Engineer: The target is a MoaD/ThiS family protein from a Desulfurococcaceae archaeon: MVKVRVTYIGSLADVLGLHTEVIEISSDNAVITVGELIKFLCLTRPSFKTFMGSVPLLHVFIDDKEASASDTLKEGDKVTLMPPLYEGG

The starting nanobody, numbered sequentially along its chain, is: QVQLQESGGGLVQAGGSLRLSCAASGNTLSSYIFGWYRQAPGKEREFVAGISSTATLYADSVKGRFTISRDNAKNTVYLQMNSLKPEDTAVYYCAALGFSDTGMYWGQGTQVTVSS

A model of the two together, with the target as the first chain:
Amino acid sequence: MVKVRVTYIGSLADVLGLHTEVIEISSDNAVITVGELIKFLCLTRPSFKTFMGSVPLLHVFIDDKEASASDTLKEGDKVTLMPPLYEGG
Amino acid sequence: QVQLQESGGGLVQAGGSLRLSCAASGNTLSSYIFGWYRQAPGKEREFVAGISSTATLYADSVKGRFTISRDNAKNTVYLQMNSLKPEDTAVYYCAALGFSDTGMYWGQGTQVTVSS
């Protein structure tokens, strides 16, 4: 069981209609990757998936340090998702 | 391309069980994440359960009653539905999401009807 707190910044929070949520994912070794979390969010929130298709990238932070899709998450990690500042271009 | 075919729906009494299957075909599917969704009459399609190669996630309304599983050798995803309630009545859809951002692949759906 992996519980992570996800915080959505800026226009992403507006599109979703929420700023934070706890995501509870069952995993054999209590480890998931950032990439897996993103895909699960796409499954649970159609507006998140739509938003992902409208931006060139999404910045991901684990406890205030930028992370990549291959980085792992553990129980209690805080994940911040931030769209690019220049969304139009 | 990914093609999805659901099966296993039907009529069942409340408290009963059904197992849905989603046969997937296409290129290498090992990196795909799969989900089950449902749509009741007059309602929007809602997420039920999702599965990656190592992890699962459930909607709160089905936790403890439904189990998603995957057989990679058969390229098949299952949804075991126990303790069924009339409010579980819906068309159930299988979906797949790969690394592409262009969209999800959907099956045609299978009807589940739970009578009281």

Analyst: Every structure and outcome here reflects a model's prediction of the interface, not a laboratory measurement.

Engineer: What does Thr54Lys + Leu57Tyr + Phe99Asp do to the nanobody?

Analyst: It ranks far worse than the starting design, which stays. In CDR2, Lys54 gives up threonine's hydrogen bond to target Glu36 and makes a backbone hydrogen bond to target Ser27. Tyr57 adds packing against target Ile23 and Glu24, and in CDR3, Asp99 turns packing on target Lys39 into a salt bridge. The lost Glu36 bond may outweigh these gains, but no mutation is isolated.

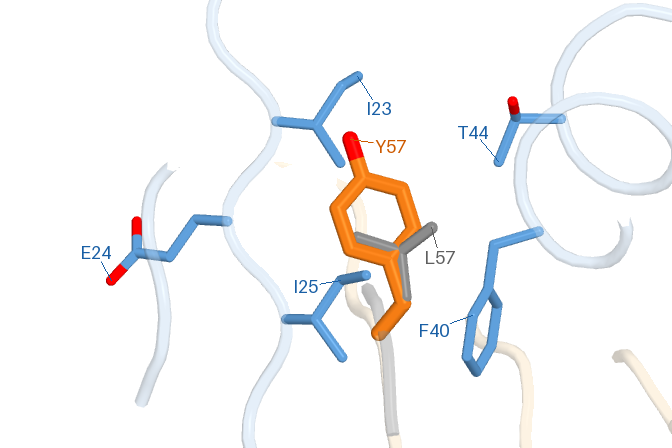
Leu57Tyr beside target Ile23, Glu24, Ile25, Phe40 and Thr44, with the old side chain gray, the new one orange and target residues blue. Each close-up shows one of several predicted models, with close polar atoms joined by dashes; the discussion ignores those that don't recur across predictions.

Engineer: How about Ile33Val + Gly98Pro + Asp101Asn?

Analyst: The predicted effect is positive, making this the best design so far. Val33 in CDR1 keeps isoleucine's packing on the target helix at Lys39, Phe40 and Leu43. Pro98 loses glycine's backbone hydrogen bond to target Lys39, though it may stiffen CDR3. Where aspartate only grazed target Lys49, Asn101 hydrogen-bonds to target Lys39 and packs on Cys42. Binder Gly103 also gains a backbone hydrogen bond to target Lys49, so the loop may be better seated overall.

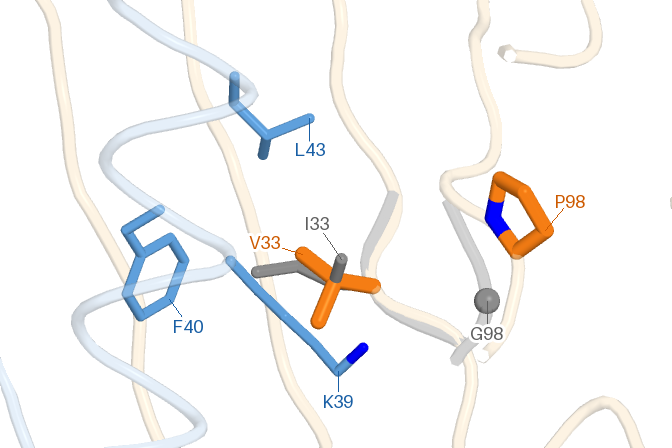
Ile33Val and Gly98Pro with target Lys39, Phe40 and Leu43.

Engineer: Building on that, what about Gly50Asn + Ala55Val in CDR2?

Analyst: This variant ranks far worse and is dropped. The model cannot place it on the target with confidence, so there are no new contacts to read. Gly50 lay just within reach of target Phe40 and Leu43, and Ala55 rested against target Ser27 and Phe40. Larger side chains may not fit there.

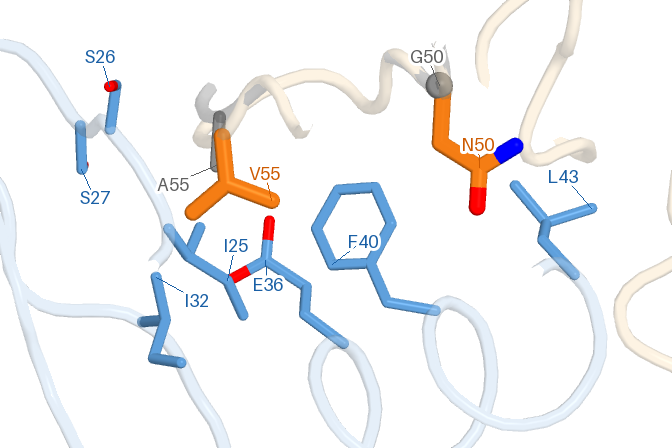
Ala55Val and Gly50Asn, overlaid on the earlier design's pose, near target Ser27, Phe40 and Leu43.

Engineer: And Gly50Arg + Asn101Phe?

Analyst: The predicted effect is strongly negative, again without a reliable binding arrangement. Phenylalanine cannot make Asn101's side-chain hydrogen bond to target Lys39, and arginine puts a long, charged chain near a hydrophobic patch. Both variants that replace Gly50 fare this way, suggesting a need for glycine, though each carries another mutation.

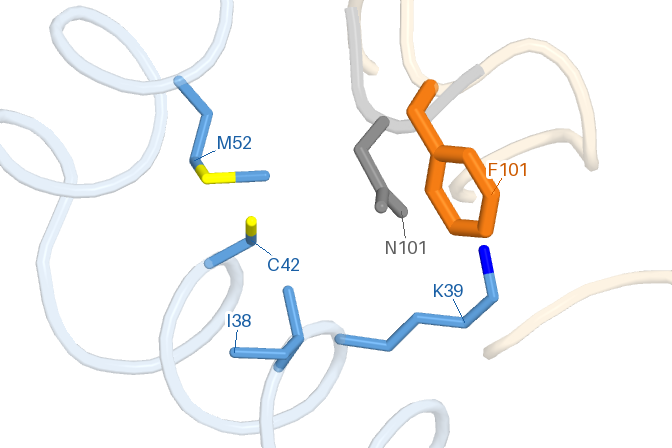
Asn101Phe, overlaid on the earlier design's pose, with target Ile38, Lys39, Cys42 and Met52.

Engineer: What happens with Leu57Met + Asn101Trp + Thr102Asp?

Analyst: It is predicted to bind more weakly and is not kept. Met57 extends from target Phe40 to Ile23 and Thr44. Trp101 trades the hydrogen bond to target Lys39 for packing on Ile38, Cys42 and Met52 and a backbone bond to Lys49, which Asp102, like threonine, only brushes. Binder Val33 loses target Phe40, and binder Phe99 loses a backbone bond to target Lys39. The added bulk may disturb the neighboring contacts.

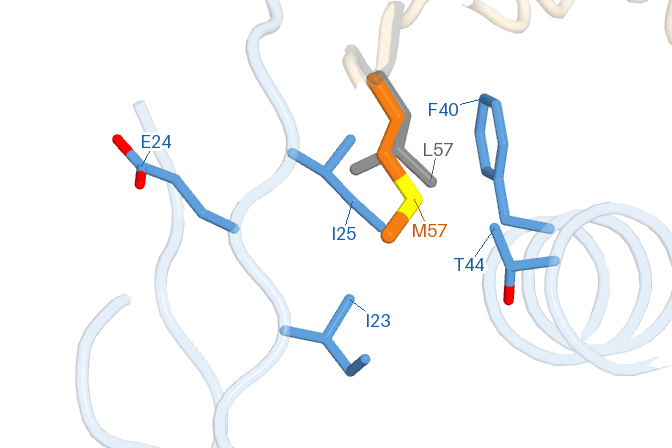
Leu57Met with target Ile23, Glu24, Ile25, Phe40 and Thr44.

Engineer: What is the outcome of Ala55Phe + Phe99Tyr?

Analyst: The pair is predicted to diminish binding sharply, so it is set aside. Phe55 reaches target Ile25, Ile32, Glu36, Phe40 and Leu43, while Tyr99 swaps a backbone bond to target Lys39 for packing on Glu36. However, binder Val33 and Ser52 come off target Phe40, and framework Lys63 loses its salt bridge to target Glu24. A ring in alanine's place may wedge the surfaces apart.

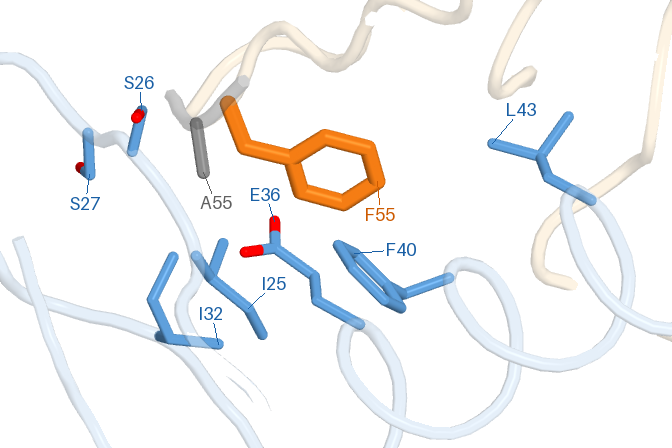
Ala55Phe among target Ile25, Ile32, Glu36, Phe40 and Leu43.

Engineer: What about Thr28Ser + Ser30Thr in CDR1?

Analyst: It ranks better and becomes the best design so far. Neither position touches the target consistently, before or after. Binder Ser52 even loses its packing on target Phe40, and binder Phe99 and Gly103 lose backbone bonds to target Lys39 and Lys49, respectively. The contacts do not explain the gain.

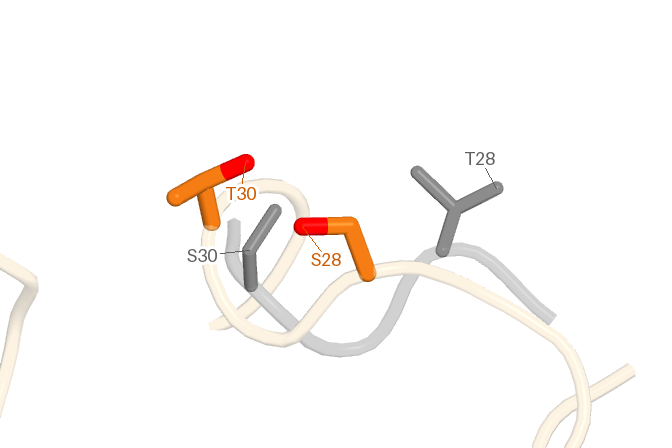
Thr28Ser and Ser30Thr, with no target residue close enough to draw.

Engineer: On top of that, what does Phe34Met + Thr102Val + Gly103Thr do?

Analyst: It is predicted to boost binding, and all three mutations carry forward. Met34 in CDR1 only grazes target Leu43, as phenylalanine did. Val102 keeps threonine's backbone bond to target Lys49 and its packing on Met52, but drops Gly53. Thr103 loses glycine's faint touch on target Lys49. The benefit may be indirect, since binder Ser52 regains target Phe40 and binder Met104 now packs on target Leu43.

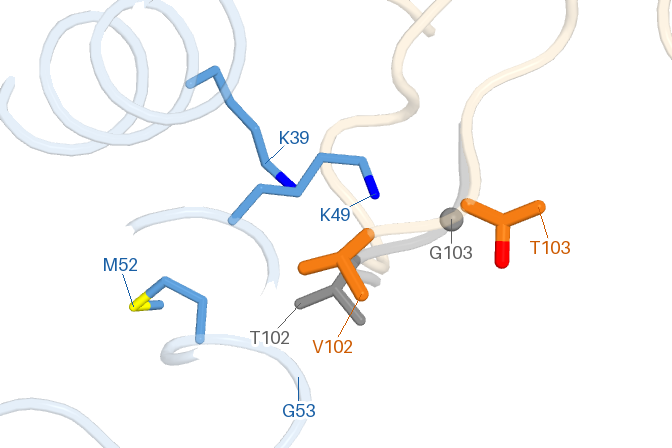
Thr102Val and Gly103Thr near target Lys39, Lys49, Met52 and Gly53.

Engineer: How does Leu97Asn + Pro98Leu + Phe99Met fare in CDR3?

Analyst: Far worse in rank, so the best design so far stands. Leu97 lay against target Lys39, Cys42 and Leu43, whereas polar Asn97 packs only on Lys49. Leu98 loses the backbone bond to target Lys39 that proline makes by this stage, and binder Asn101 loses its own. Met99 keeps target Lys39 but exchanges Glu36 for Ile38. The loop appears to lose its hydrophobic anchor on the helix.

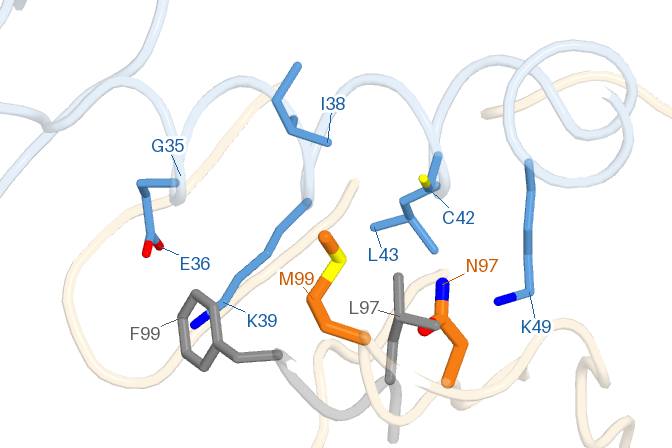
Leu97Asn and Phe99Met near target Glu36, Ile38, Lys39, Cys42, Leu43 and Lys49.

Engineer: And Phe99Leu + Ser100Thr?

Analyst: The predicted effect is neutral, and neither is adopted. Phe99 packed on target Glu36 and Lys39, while Leu99 merely skims Lys39. Thr100 also skims it, where serine had no lasting contact. The ring's packing seems dispensable.

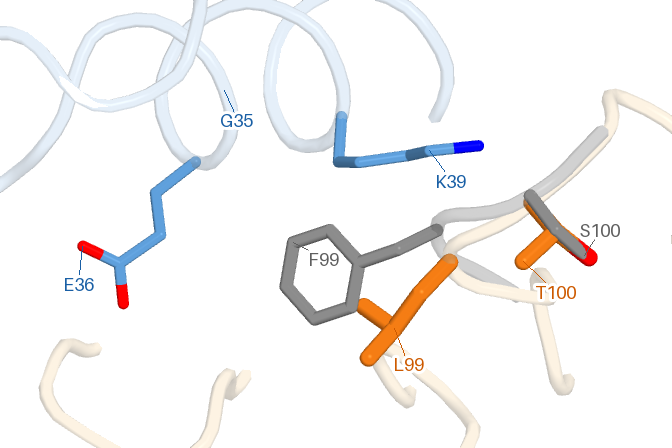
Phe99Leu and Ser100Thr with target Gly35, Glu36 and Lys39.

Engineer: What comes of Val33Phe + Phe99Tyr + Val102Tyr?

Analyst: It ranks about the same, so nothing carries forward. Phe33 gains target Glu36 but loses Leu43, and Tyr99 trades its packing for a backbone bond to target Lys39. Tyr102 adds target Lys39, Cys42 and Gly53, and binder Leu57 also packs more widely. Against that, binder Ser52 loses packing on target Glu36, and binder Thr54 its backbone bond to target Ser27. Gains and losses may cancel.

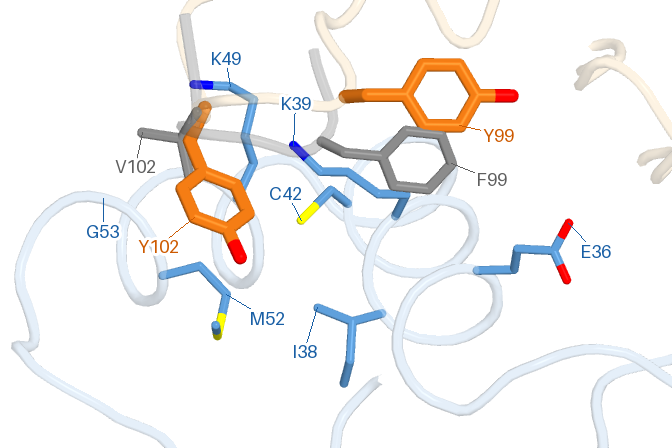
Val102Tyr and Phe99Tyr near target Glu36, Lys39, Cys42, Lys49, Met52 and Gly53.

Engineer: What about Ser52Thr + Pro98His + Val102Ala?

Analyst: This one is predicted to bind much more weakly and is discarded. Thr52 keeps the hydrogen bond to target Glu36 but no longer packs against it, and neither does binder Phe99. His98 loses proline's backbone bond to target Lys39, and the shorter Ala102 no longer reaches target Met52. Both variants that remove Pro98 fall steeply, consistent with proline shaping the loop, though other mutations share the blame.

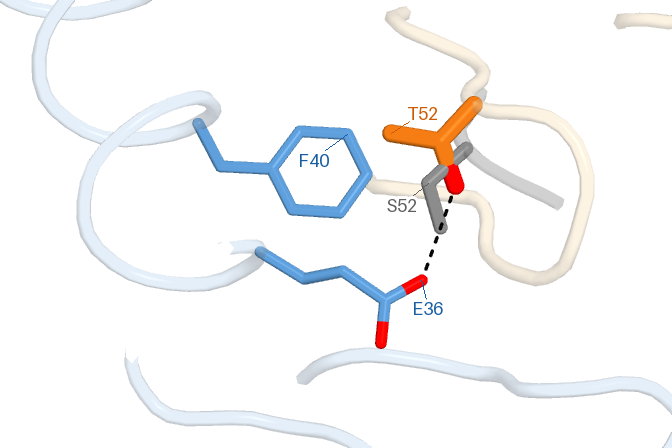
Ser52Thr with target Glu36 and Phe40.

Engineer: And Ser53Ala + Phe99Leu?

Analyst: The ranking hardly moves, and the best design so far stays. In CDR2, residue 53 only brushes target Glu36 either way, so its hydroxyl seems unimportant. Leu99 again gives up the ring's packing on target Glu36 and Lys39 without evident cost.

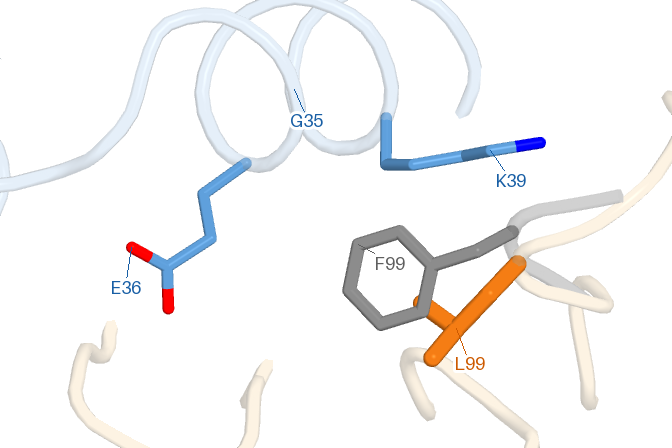
Phe99Leu with target Gly35, Glu36 and Lys39.

Engineer: What does Met34Leu + Ser52Thr + Leu57Thr do?

Analyst: The predicted effect is negative, so it is not kept. Leu34 remains marginal to target Leu43, and Thr52 retains serine's contacts with target Glu36 and Phe40. Thr57 stays on target Phe40 and adds a hydrogen bond to the Glu24 backbone, while binder Phe99 slips off target Glu36. These contacts offer no clear explanation, although both variants containing Ser52Thr lose ground.

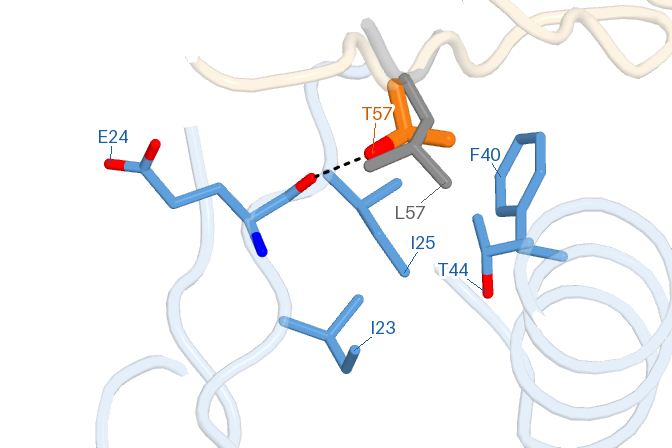
Leu57Thr with target Ile23, Glu24, Ile25, Phe40 and Thr44.

Engineer: How about Leu57Ile + Phe99Arg?

Analyst: Predicted binding is essentially unchanged, and the variant is left behind. Ile57 keeps target Phe40 and adds Ile25, a hydrophobic pairing. Arg99 gives up the ring's packing and only grazes target Lys39, and binder Val102 loses its backbone bond to target Lys49. Position 99 apparently tolerates even a positive charge near that lysine.

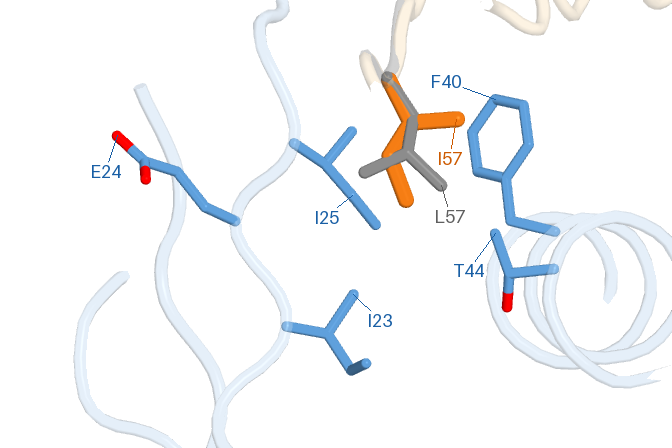
Leu57Ile with target Ile23, Glu24, Ile25, Phe40 and Thr44.

Engineer: And Leu29Ile + Ser53Ala + Phe99Leu?

Analyst: It ranks level with the best design so far, which remains. Residue 29 in CDR1 makes no stable target contact in either form, while Ala53 and Leu99 again just skim target Glu36 and Lys39, respectively. That pair was neutral alone, so Leu29Ile seems to add little.

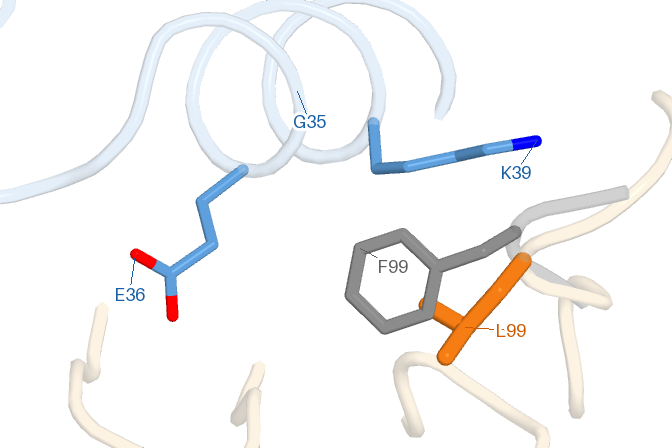
Phe99Leu beside target Gly35, Glu36 and Lys39.

Engineer: What is predicted for Val33Phe + Asn101Tyr?

Analyst: It ranks worse and is dropped. Phe33 adds target Glu36 to valine's contacts. Tyr101 packs on target Ile38, Lys39, Cys42 and Met52, with its backbone bond moving from Lys39 to Lys49. Binder Ser52 and Phe99 lose packing on target Glu36, and binder Thr54 its bond to target Ser27. Val33Phe also appears in a neutral variant, whereas every variant with an aromatic at 101 declines, so I suspect the tyrosine.

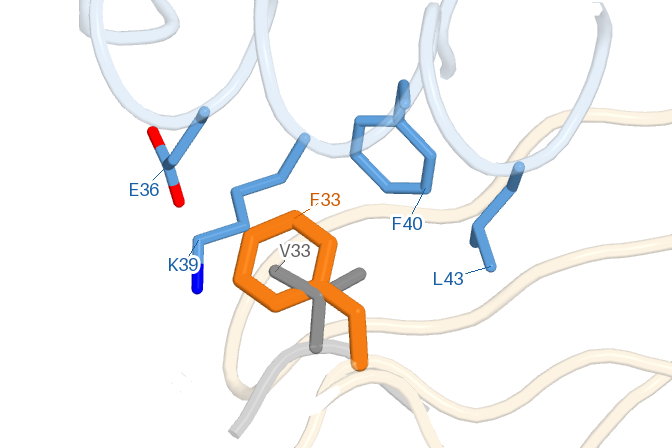
Val33Phe with target Glu36, Lys39, Phe40 and Leu43.

Engineer: What about Thr56Ser + Leu97Ile?

Analyst: The predicted effect is negligible, and neither is retained. Ser56 in CDR2 preserves the backbone-to-backbone hydrogen bond with target Ser26, which needs no particular side chain. Ile97 keeps leucine's hydrophobic contacts and adds target Lys49. That may offset binder Val33 and Met104 leaving target Leu43, and binder Val102 losing its bond to target Lys49.

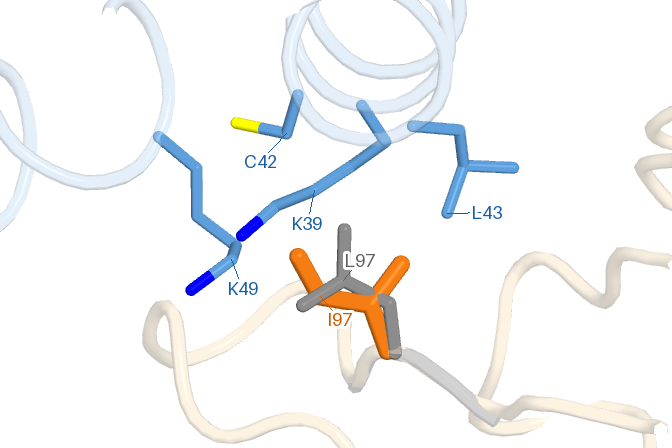
Leu97Ile with target Lys39, Cys42, Leu43 and Lys49.

Engineer: Which design is best overall?

Analyst: The one carrying Thr28Ser + Ser30Thr + Ile33Val + Phe34Met + Gly98Pro + Asp101Asn + Thr102Val + Gly103Thr. It ranks far better than the start, and its predicted interface is confident.

Its sequence is: QVQLQESGGGLVQAGGSLRLSCAASGNSLTSYVMGWYRQAPGKEREFVAGISSTATLYADSVKGRFTISRDNAKNTVYLQMNSLKPEDTAVYYCAALPFSNVTMYWGQGTQVTVSS

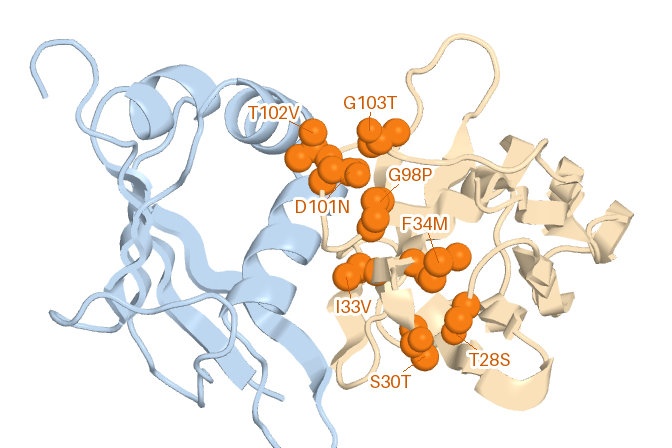
The whole final complex, with the target pale blue, the binder pale orange and the side chains that differ from the start as orange spheres.

Engineer: So what does this target want from a binder?

Analyst: The predictions favor hydrophobic cover for the target helix around Lys39, Phe40, Cys42 and Leu43. The binder supplies it with Val33, framework Tyr37 and Phe47, Met104, and leucine or isoleucine at 57 and 97. Tyr37 also hydrogen-bonds to the backbone of target Leu43.

Polar contacts frame that patch. Binder Ser52 and Thr54 hydrogen-bond to target Glu36, while binder Thr54, Thr56 and Lys63 hold the target strand at Ser27, Ser26 and Glu24, respectively. In CDR3, Pro98 and Asn101 make backbone bonds to target Lys39, and Val102 bonds to target Lys49 and packs on Met52. Binder positions 53, 99 and 100 look more permissive.

The predictions disfavor enlarging the binder's Gly50, Ser52 or Ala55, putting lysine at 54, making 97 polar, replacing Pro98 or placing an aromatic at 101. Because the mutations come in groups, these are inferences, but extra contacts from bulky side chains repeatedly fail to improve predicted binding when existing contacts give way.